# Changing a nanobody against a DUF6922 domain-containing protein

The starting design is a nanobody (VHH) that sits against a mostly helical surface of an Echinicola DUF6922 domain-containing protein, chiefly through its CDR3 loop.

Target sequence: MKPIKSNTTYPNLPQRLFWDFDFDKLDWDKSYRTVIERVIERGTKTEWTEMTRYYGKNLIKSTLKNEINYLPKYAIDLVEQNFGLKRTQLKCYKKTQSRHQHWL

Starting nanobody: QVQLQESGGGLVQAGGSLRLSCAASGSTDGIAIMGWYRQAPGKEREFVAGITRDGKAKYADSVKGRFTISRDNAKNTVYLQMNSLKPEDTAVYYCAVTFGRYIDSVDVREEDYFYWGQGTQVTVSS

Predicted structure:
């Protein structure tokens, strides 16, 4: 874990989560969908806290409801517990419940 | 939701052995580190041992050589074999888990753990 920052031009998140980016050039504001998805799937609880500090709960909730297409089941459970959302409100969950997936 | 259930605690004489188990149930797919912590009366909770999905283990200095952590990924269960027990090992032992599918180091802090068990009492009498 990196030291705690008191002034945040960017979130204090580790390069290990973003191995496939040029980390020094990562635009945290434009890449919020990717960062949120990445932290929720792969982050520790402390990294969840830092993501929430930087983006705020409202942006994270909106992103989960409207923009994130896939999360594994354990991550859906964590999202419900930590953000007070129901899985039926999540885009990723609504997509898996599509009637097109039940062709007989 | 993950539920953690510890078992195997009890009363044992100094020099004896106990084996703790902790089974994880529920949405266990993303469990990365499984760890053991302990808390003696009037003390802060302290790290005992942790193990990665691929079996890399770390121990507190006070238990090295006496305790062995192991893990059965198919059962989502972590074990703590405690040998050569001392009265100083008396504590409530807690199982804990982190999430994050690709965490491959036990260098996590206590606050990084998402779920904790209820604990199991270990009492070592002289």

Nothing here is measured: the structures are predictions, and every judgment of binding is drawn from them. Residues are numbered sequentially along each chain, not by an antibody scheme.

In CDR3, Phe99, Arg101 and Tyr102 meet the target's Glu41, Arg42, Pro72, Tyr74 and Leu78, while Asp112, Phe114 and Tyr115 cover its Thr44, Lys45, Thr46, Trp48, Leu78 and Gln81. The nanobody's framework Gln1 and CDR1 Ser27 both hydrogen-bond to the target's Asp77.

Each variant changes the nanobody and is built on, and compared with, the reference: the best design so far.

## F114L

Can leucine replace this CDR3 phenylalanine? Computed binding goes down sharply. Phe114 lies against the target's Thr44, Lys45, Trp48 and Leu78, whereas the variant has no reliable placement. Leucine is hydrophobic too, but probably too small to fill this site.

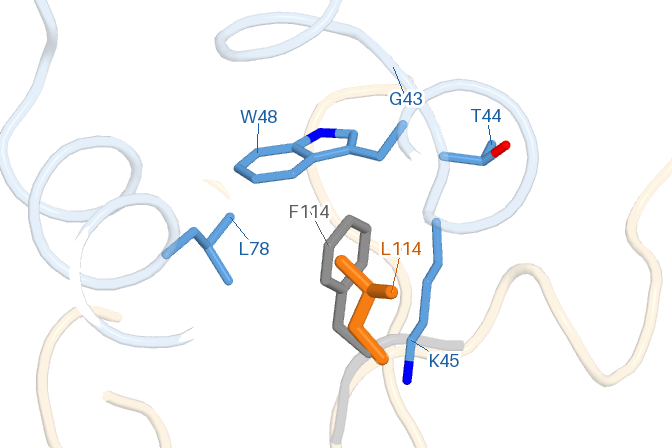
F114L overlaid on the earlier pose near Thr44, Lys45, Trp48 and Leu78, with the old side chain gray, the new one orange and target residues blue. These views use one predicted model apiece and draw its polar contacts as dashes; some don't hold up in repeat predictions, and the text doesn't count them.

## R109F

What if this CDR3 arginine becomes aromatic? The variant underperforms in silico. Arg109 only grazes the target's Thr46, yet with phenylalanine the pose becomes uncertain. So faint a contact does not explain the loss.

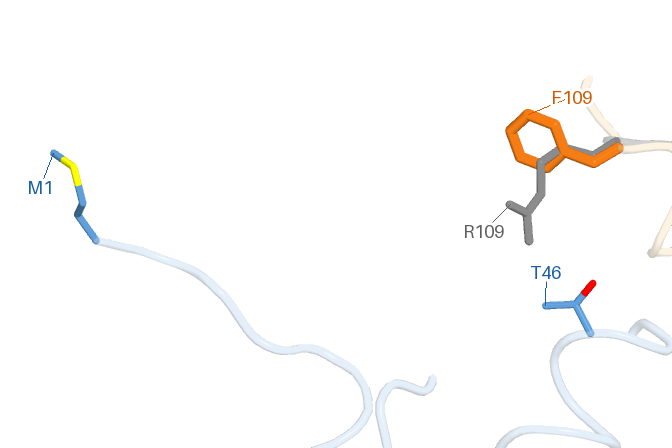
R109F with the target's Met1 and Thr46.

## R101H + E111D

How do two shorter CDR3 side chains fare? The predicted effect is positive, and this variant becomes the reference. His101 stays against the target's Tyr74 but gives up arginine's Pro72 contact and salt bridge to Glu41. Asp111, like the glutamate, just brushes Lys45 and Thr46. The nanobody's Gln1 and Ser27 settle closer to the target's Gln81 and Asp77. The salt bridge appears dispensable, though neither change can be credited alone.

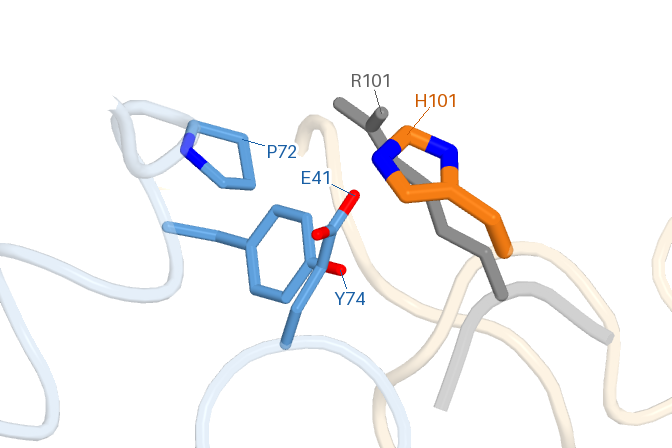
R101H with the target's Glu41, Pro72 and Tyr74.

## I103E

Does a negative charge matter at this CDR3 position? It is predicted to be neutral, so the reference stands. Ile103 hardly reaches the target's Thr44, and glutamate makes no lasting contact, suggesting an exposed position with little to lose.

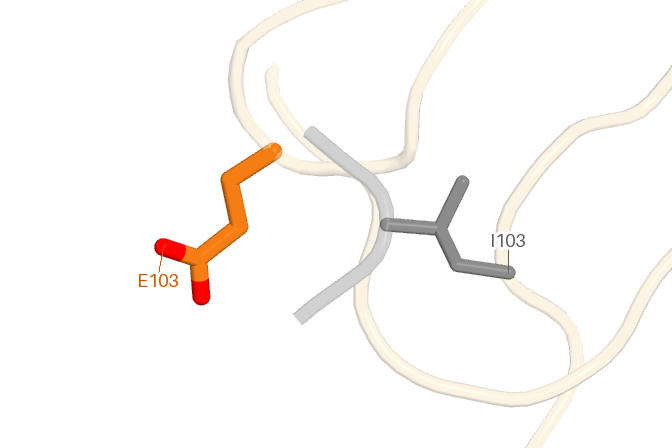
I103E, with the old binder overlaid on the new pose and no target residue near enough to draw.

## D29S + F114P

What comes of serine in CDR1 and proline in CDR3? The variant is far less likely to bind, by the model, and has no dependable pose. Asp29 only skims the target's Tyr74, while Phe114 fills the site beside Trp48. Losing that ring and constraining the backbone is the likelier cause, but the changes are not separated.

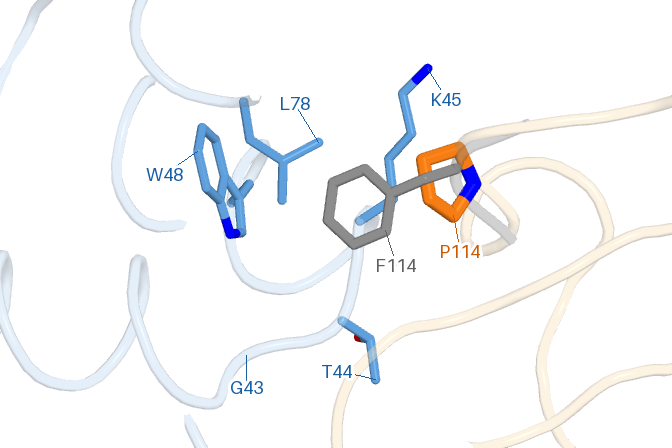
F114P overlaid on the earlier pose near the target's Lys45, Trp48 and Leu78.

## F99M

Can a flexible chain stand in for this CDR3 ring? Computed binding goes up, and Met99 joins the reference. It touches the target's Tyr74 and Leu78, as phenylalanine does. The nanobody's His101 gains a backbone-to-backbone hydrogen bond with Glu41, and its Ser27 and Asp112 rest against Tyr74 and Thr46. Methionine may keep the hydrophobic contact while letting its neighbors settle.

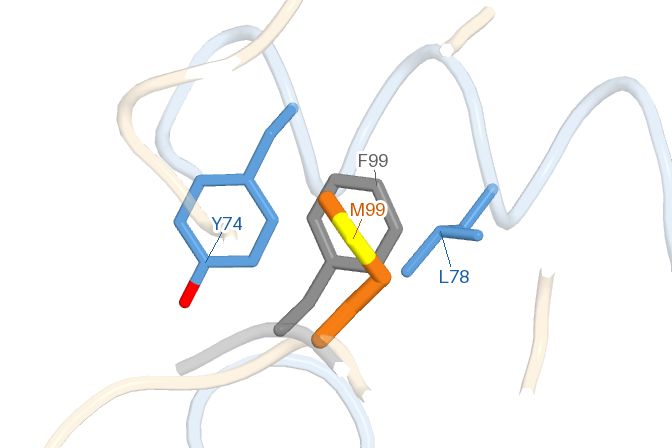
F99M with the target's Tyr74 and Leu78.

## I103Y

What does a tyrosine do here in CDR3? Computed binding holds level, and isoleucine stays. Tyr103 leans on the target's Thr44, where Ile103 only brushes Arg16, Arg42 and Thr44. As with glutamate, side-chain identity seems to matter little at this edge.

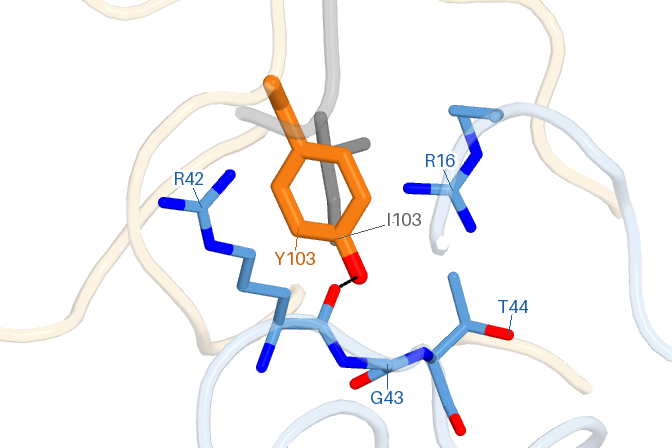
I103Y with the target's Arg16, Arg42 and Thr44.

## F114H

Will histidine's ring serve in place of phenylalanine's? It is predicted to be strongly deleterious. His114 keeps the target's Lys45 and Leu78 but loses Thr44 and Trp48. Elsewhere, the nanobody's Tyr102 gains contact with Glu41 while its His101 loses the bond to that residue. A smaller, more polar ring probably suits this hydrophobic site poorly.

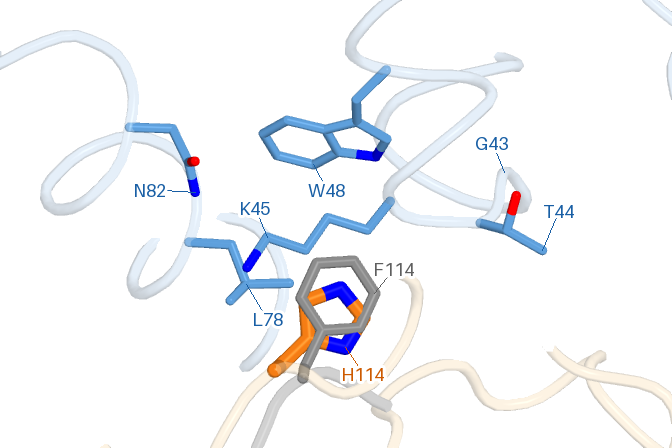
F114H with the target's Thr44, Lys45, Trp48 and Leu78.

## G30N

What happens when this CDR1 glycine gains a side chain? The variant underperforms badly in silico. Asn30 presses against the target's Tyr74, which glycine scarcely reaches. The nanobody's Ser27 gains a hydrogen bond to Lys73, but both it and His101 lose their packing with Tyr74. The added bulk may displace better contacts.

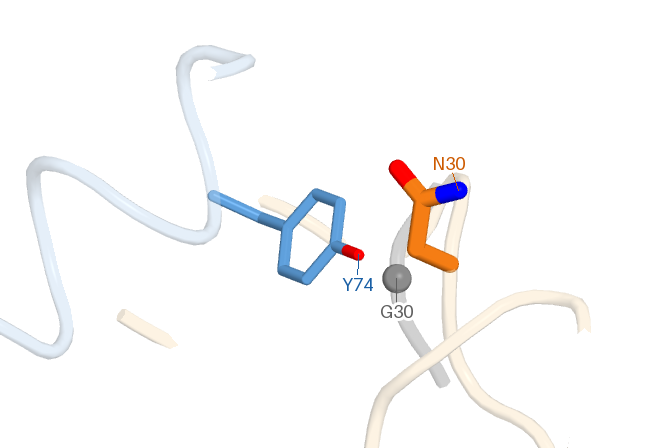
G30N with the target's Tyr74.

## S27G

Does this CDR1 serine's hydroxyl matter? The predicted effect is negligible, and the reference keeps serine. Glycine gives up the hydrogen bond to the target's Asp77 and most contact with Tyr74. An exposed hydrogen bond competes with water, so it may contribute little.

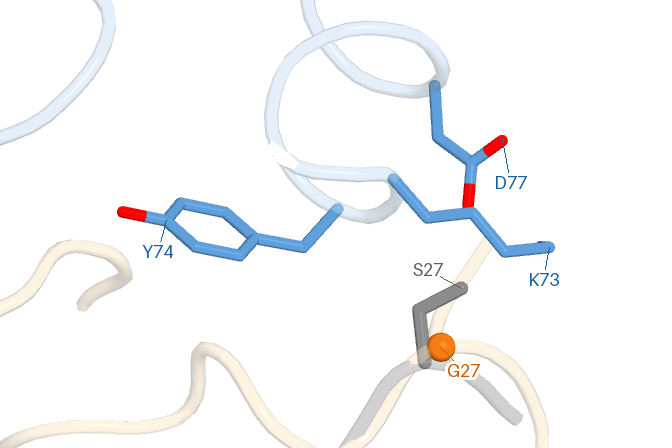
S27G with the target's Lys73, Tyr74 and Asp77.

## F114W

How does tryptophan compare with phenylalanine? The variant is far more likely to bind, by the model, and becomes the reference. Trp114 keeps the target's Lys45, Trp48 and Leu78, trading Thr44 for Asn82. The broad indole plausibly fills the space between these helical residues better. The contact shifts around Glu41 match those seen with histidine, so they are unlikely to explain the gain.

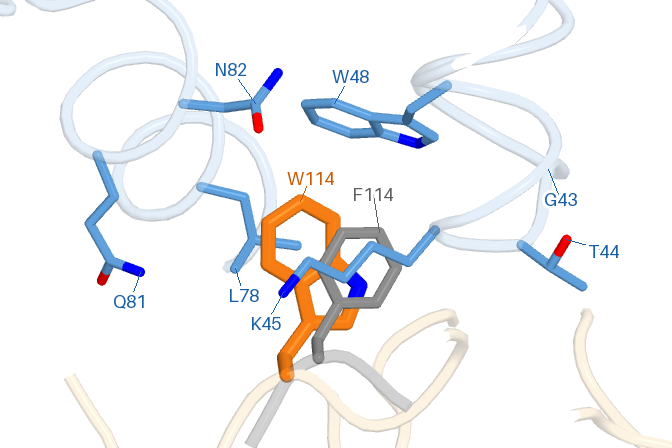
F114W with the target's Lys45, Trp48, Leu78 and Asn82.

## D111E

What if this CDR3 aspartate returns to glutamate? Computed binding is essentially unchanged, so aspartate stays. Either acid only grazes the target's Lys45 and Thr46, though the nanobody's Asp112 loses some contact with Thr46. This hints that R101H drove the earlier paired gain, although the reference has since changed.

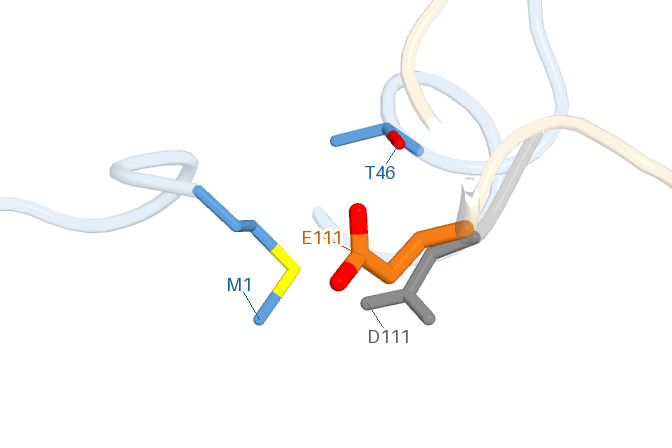
D111E with the target's Met1 and Thr46.

## G30P + G100F

Can glycines in CDR1 and CDR3 take proline and phenylalanine? The predicted effect is strongly negative. Both glycines sit at the fringe of the target's Tyr74, and the variant cannot be placed with confidence. Crowding or a distorted loop at either position could be responsible.

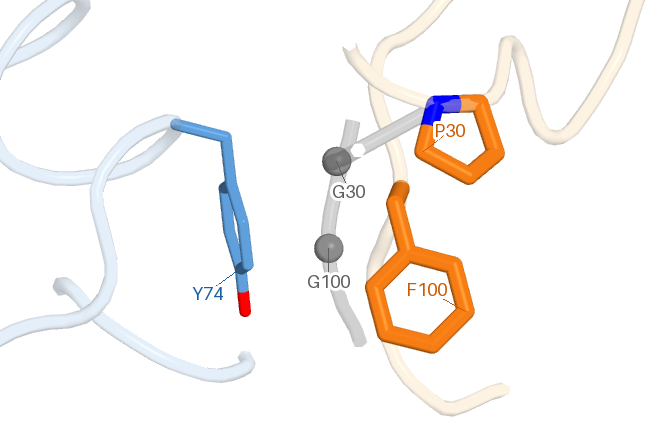
G30P and G100F with the target's Tyr74.

## Y102G

What follows from removing this CDR3 side chain? The change is predicted to be neutral and is not kept. Tyrosine's contacts with the target's Glu41 and Arg42 give way to a backbone hydrogen bond with Arg16. The nanobody's His101 and Ser27 also bond to Glu41 and Lys73, perhaps offsetting the lost ring.

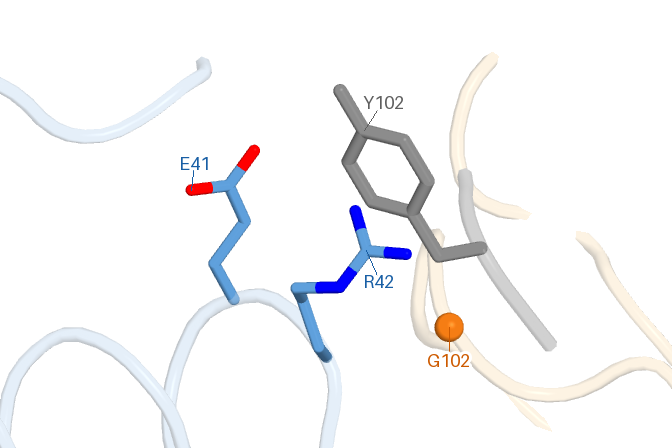
Y102G with the target's Glu41 and Arg42.

## G100A

What difference does one methyl group make in CDR3? Computed binding goes down steeply. Ala100 gains contact with the target's Arg42 and Tyr74, but the nanobody's His101 loses its backbone hydrogen bond to Tyr74, and its Tyr102 leaves Glu41. The loop probably needs glycine's small size or backbone freedom.

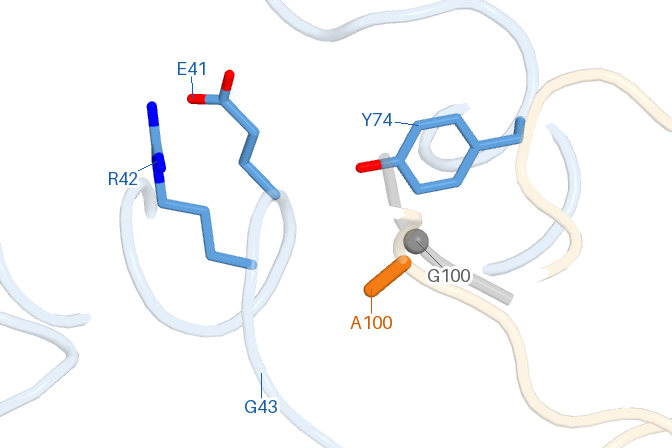
G100A with the target's Glu41, Arg42 and Tyr74.

## Y102W + D111E

How do tryptophan and glutamate do together in CDR3? The pair underperforms in silico. Trp102 loses the target's Glu41 and hardly meets Arg42, and the nanobody's His101 loses its bond to Tyr74. Glu111 remains at the margin of Lys45 and Thr46. Since D111E alone is neutral, tryptophan is the likely cause: this position seems to tolerate less bulk better than more.

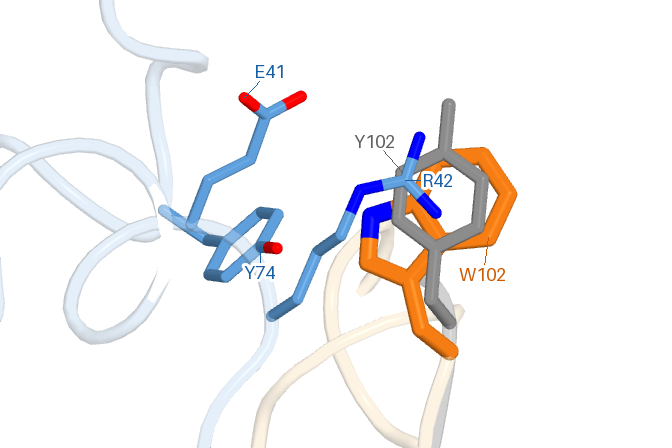
Y102W with the target's Glu41, Arg42 and Tyr74.

## R109K

Can lysine substitute for this CDR3 arginine? The variant is about as likely to bind, by the model, and arginine stays. Both merely skim the target's Thr46. Set beside the phenylalanine result, this suggests a preference for a flexible, charged side chain.

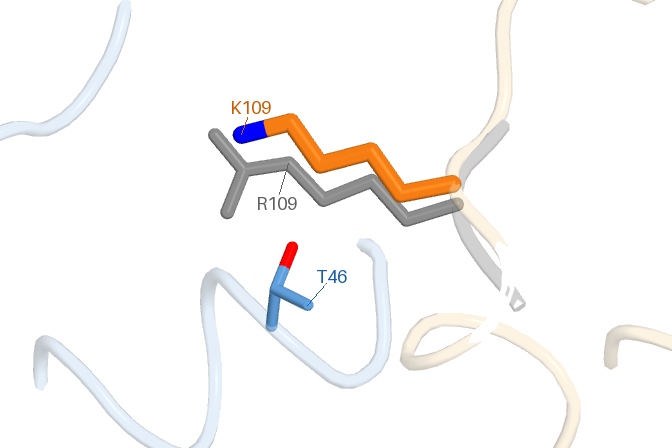
R109K with the target's Thr46.

## G100D + Y115T

What do aspartate and threonine do at these CDR3 positions? Together they are predicted to be severely deleterious, leaving no trustworthy pose. Aspartate adds bulk and charge beside the target's Tyr74, where even alanine fares poorly. Threonine removes a tyrosine that rests on Leu78 and hydrogen-bonds to Gln81. Either change could account for the loss.

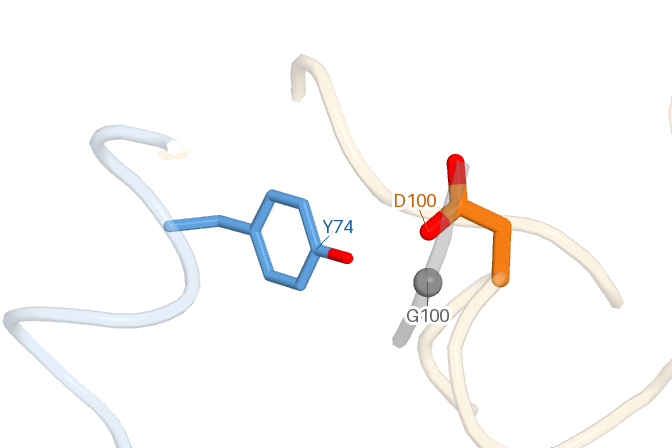
G100D overlaid on the earlier pose beside the target's Tyr74.

## W114M

Can methionine take over from tryptophan? The predicted effect is heavily negative. Trp114 spans the target's Lys45, Trp48, Leu78 and Asn82, while the variant finds no convincing placement. As with leucine, hydrophobicity without a broad ring appears insufficient.

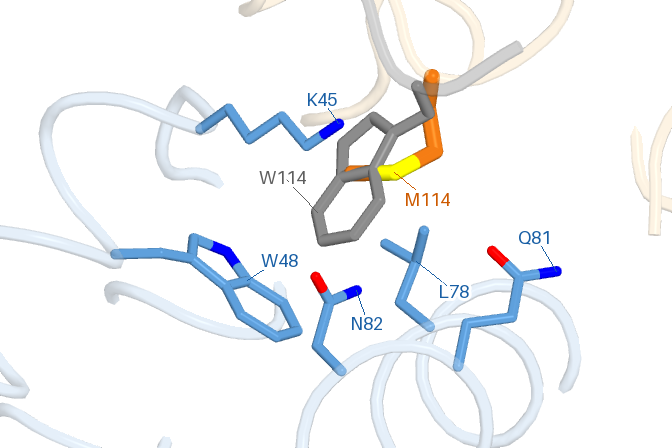
W114M with the target's Lys45, Trp48, Leu78 and Asn82.

## The final design

The best design carries F99M + R101H + E111D + F114W. It far outperforms the starting nanobody in silico, and its interface is predicted with confidence.

Final sequence: QVQLQESGGGLVQAGGSLRLSCAASGSTDGIAIMGWYRQAPGKEREFVAGITRDGKAKYADSVKGRFTISRDNAKNTVYLQMNSLKPEDTAVYYCAVTMGHYIDSVDVREDDYWYWGQGTQVTVSS

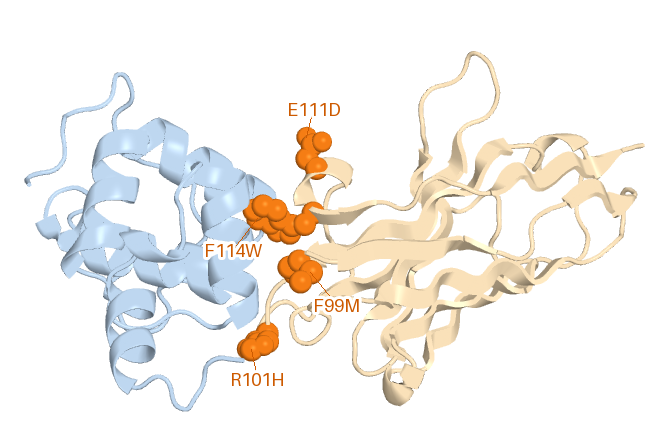
The final complex, with the target pale blue, the binder pale orange and side chains that differ from the start as orange spheres.

## What this target wants from a binder

Above all, the predictions favor a large, hydrophobic aromatic at binder position 114, against the target's Lys45, Trp48, Leu78 and Asn82. Tryptophan does best and phenylalanine next, while leucine, methionine and histidine fall far short.

Around the target's Tyr74 they favor a close, uncrowded fit: flexible, hydrophobic methionine at binder position 99, probably histidine at 101, and glycines at 30 and 100. Added side chains at those glycines are best avoided, even when they create contacts.

The binder's Asp112 hydrogen-bonds to the target's Thr44 and Thr46, and its Tyr115 to Gln81. Both look worth keeping, though neither is tested alone. Binder positions 27, 103 and 111 tolerate the single changes tried. Position 102 accepts tyrosine or glycine but apparently not tryptophan, and at 109 the predictions favor arginine or lysine over phenylalanine.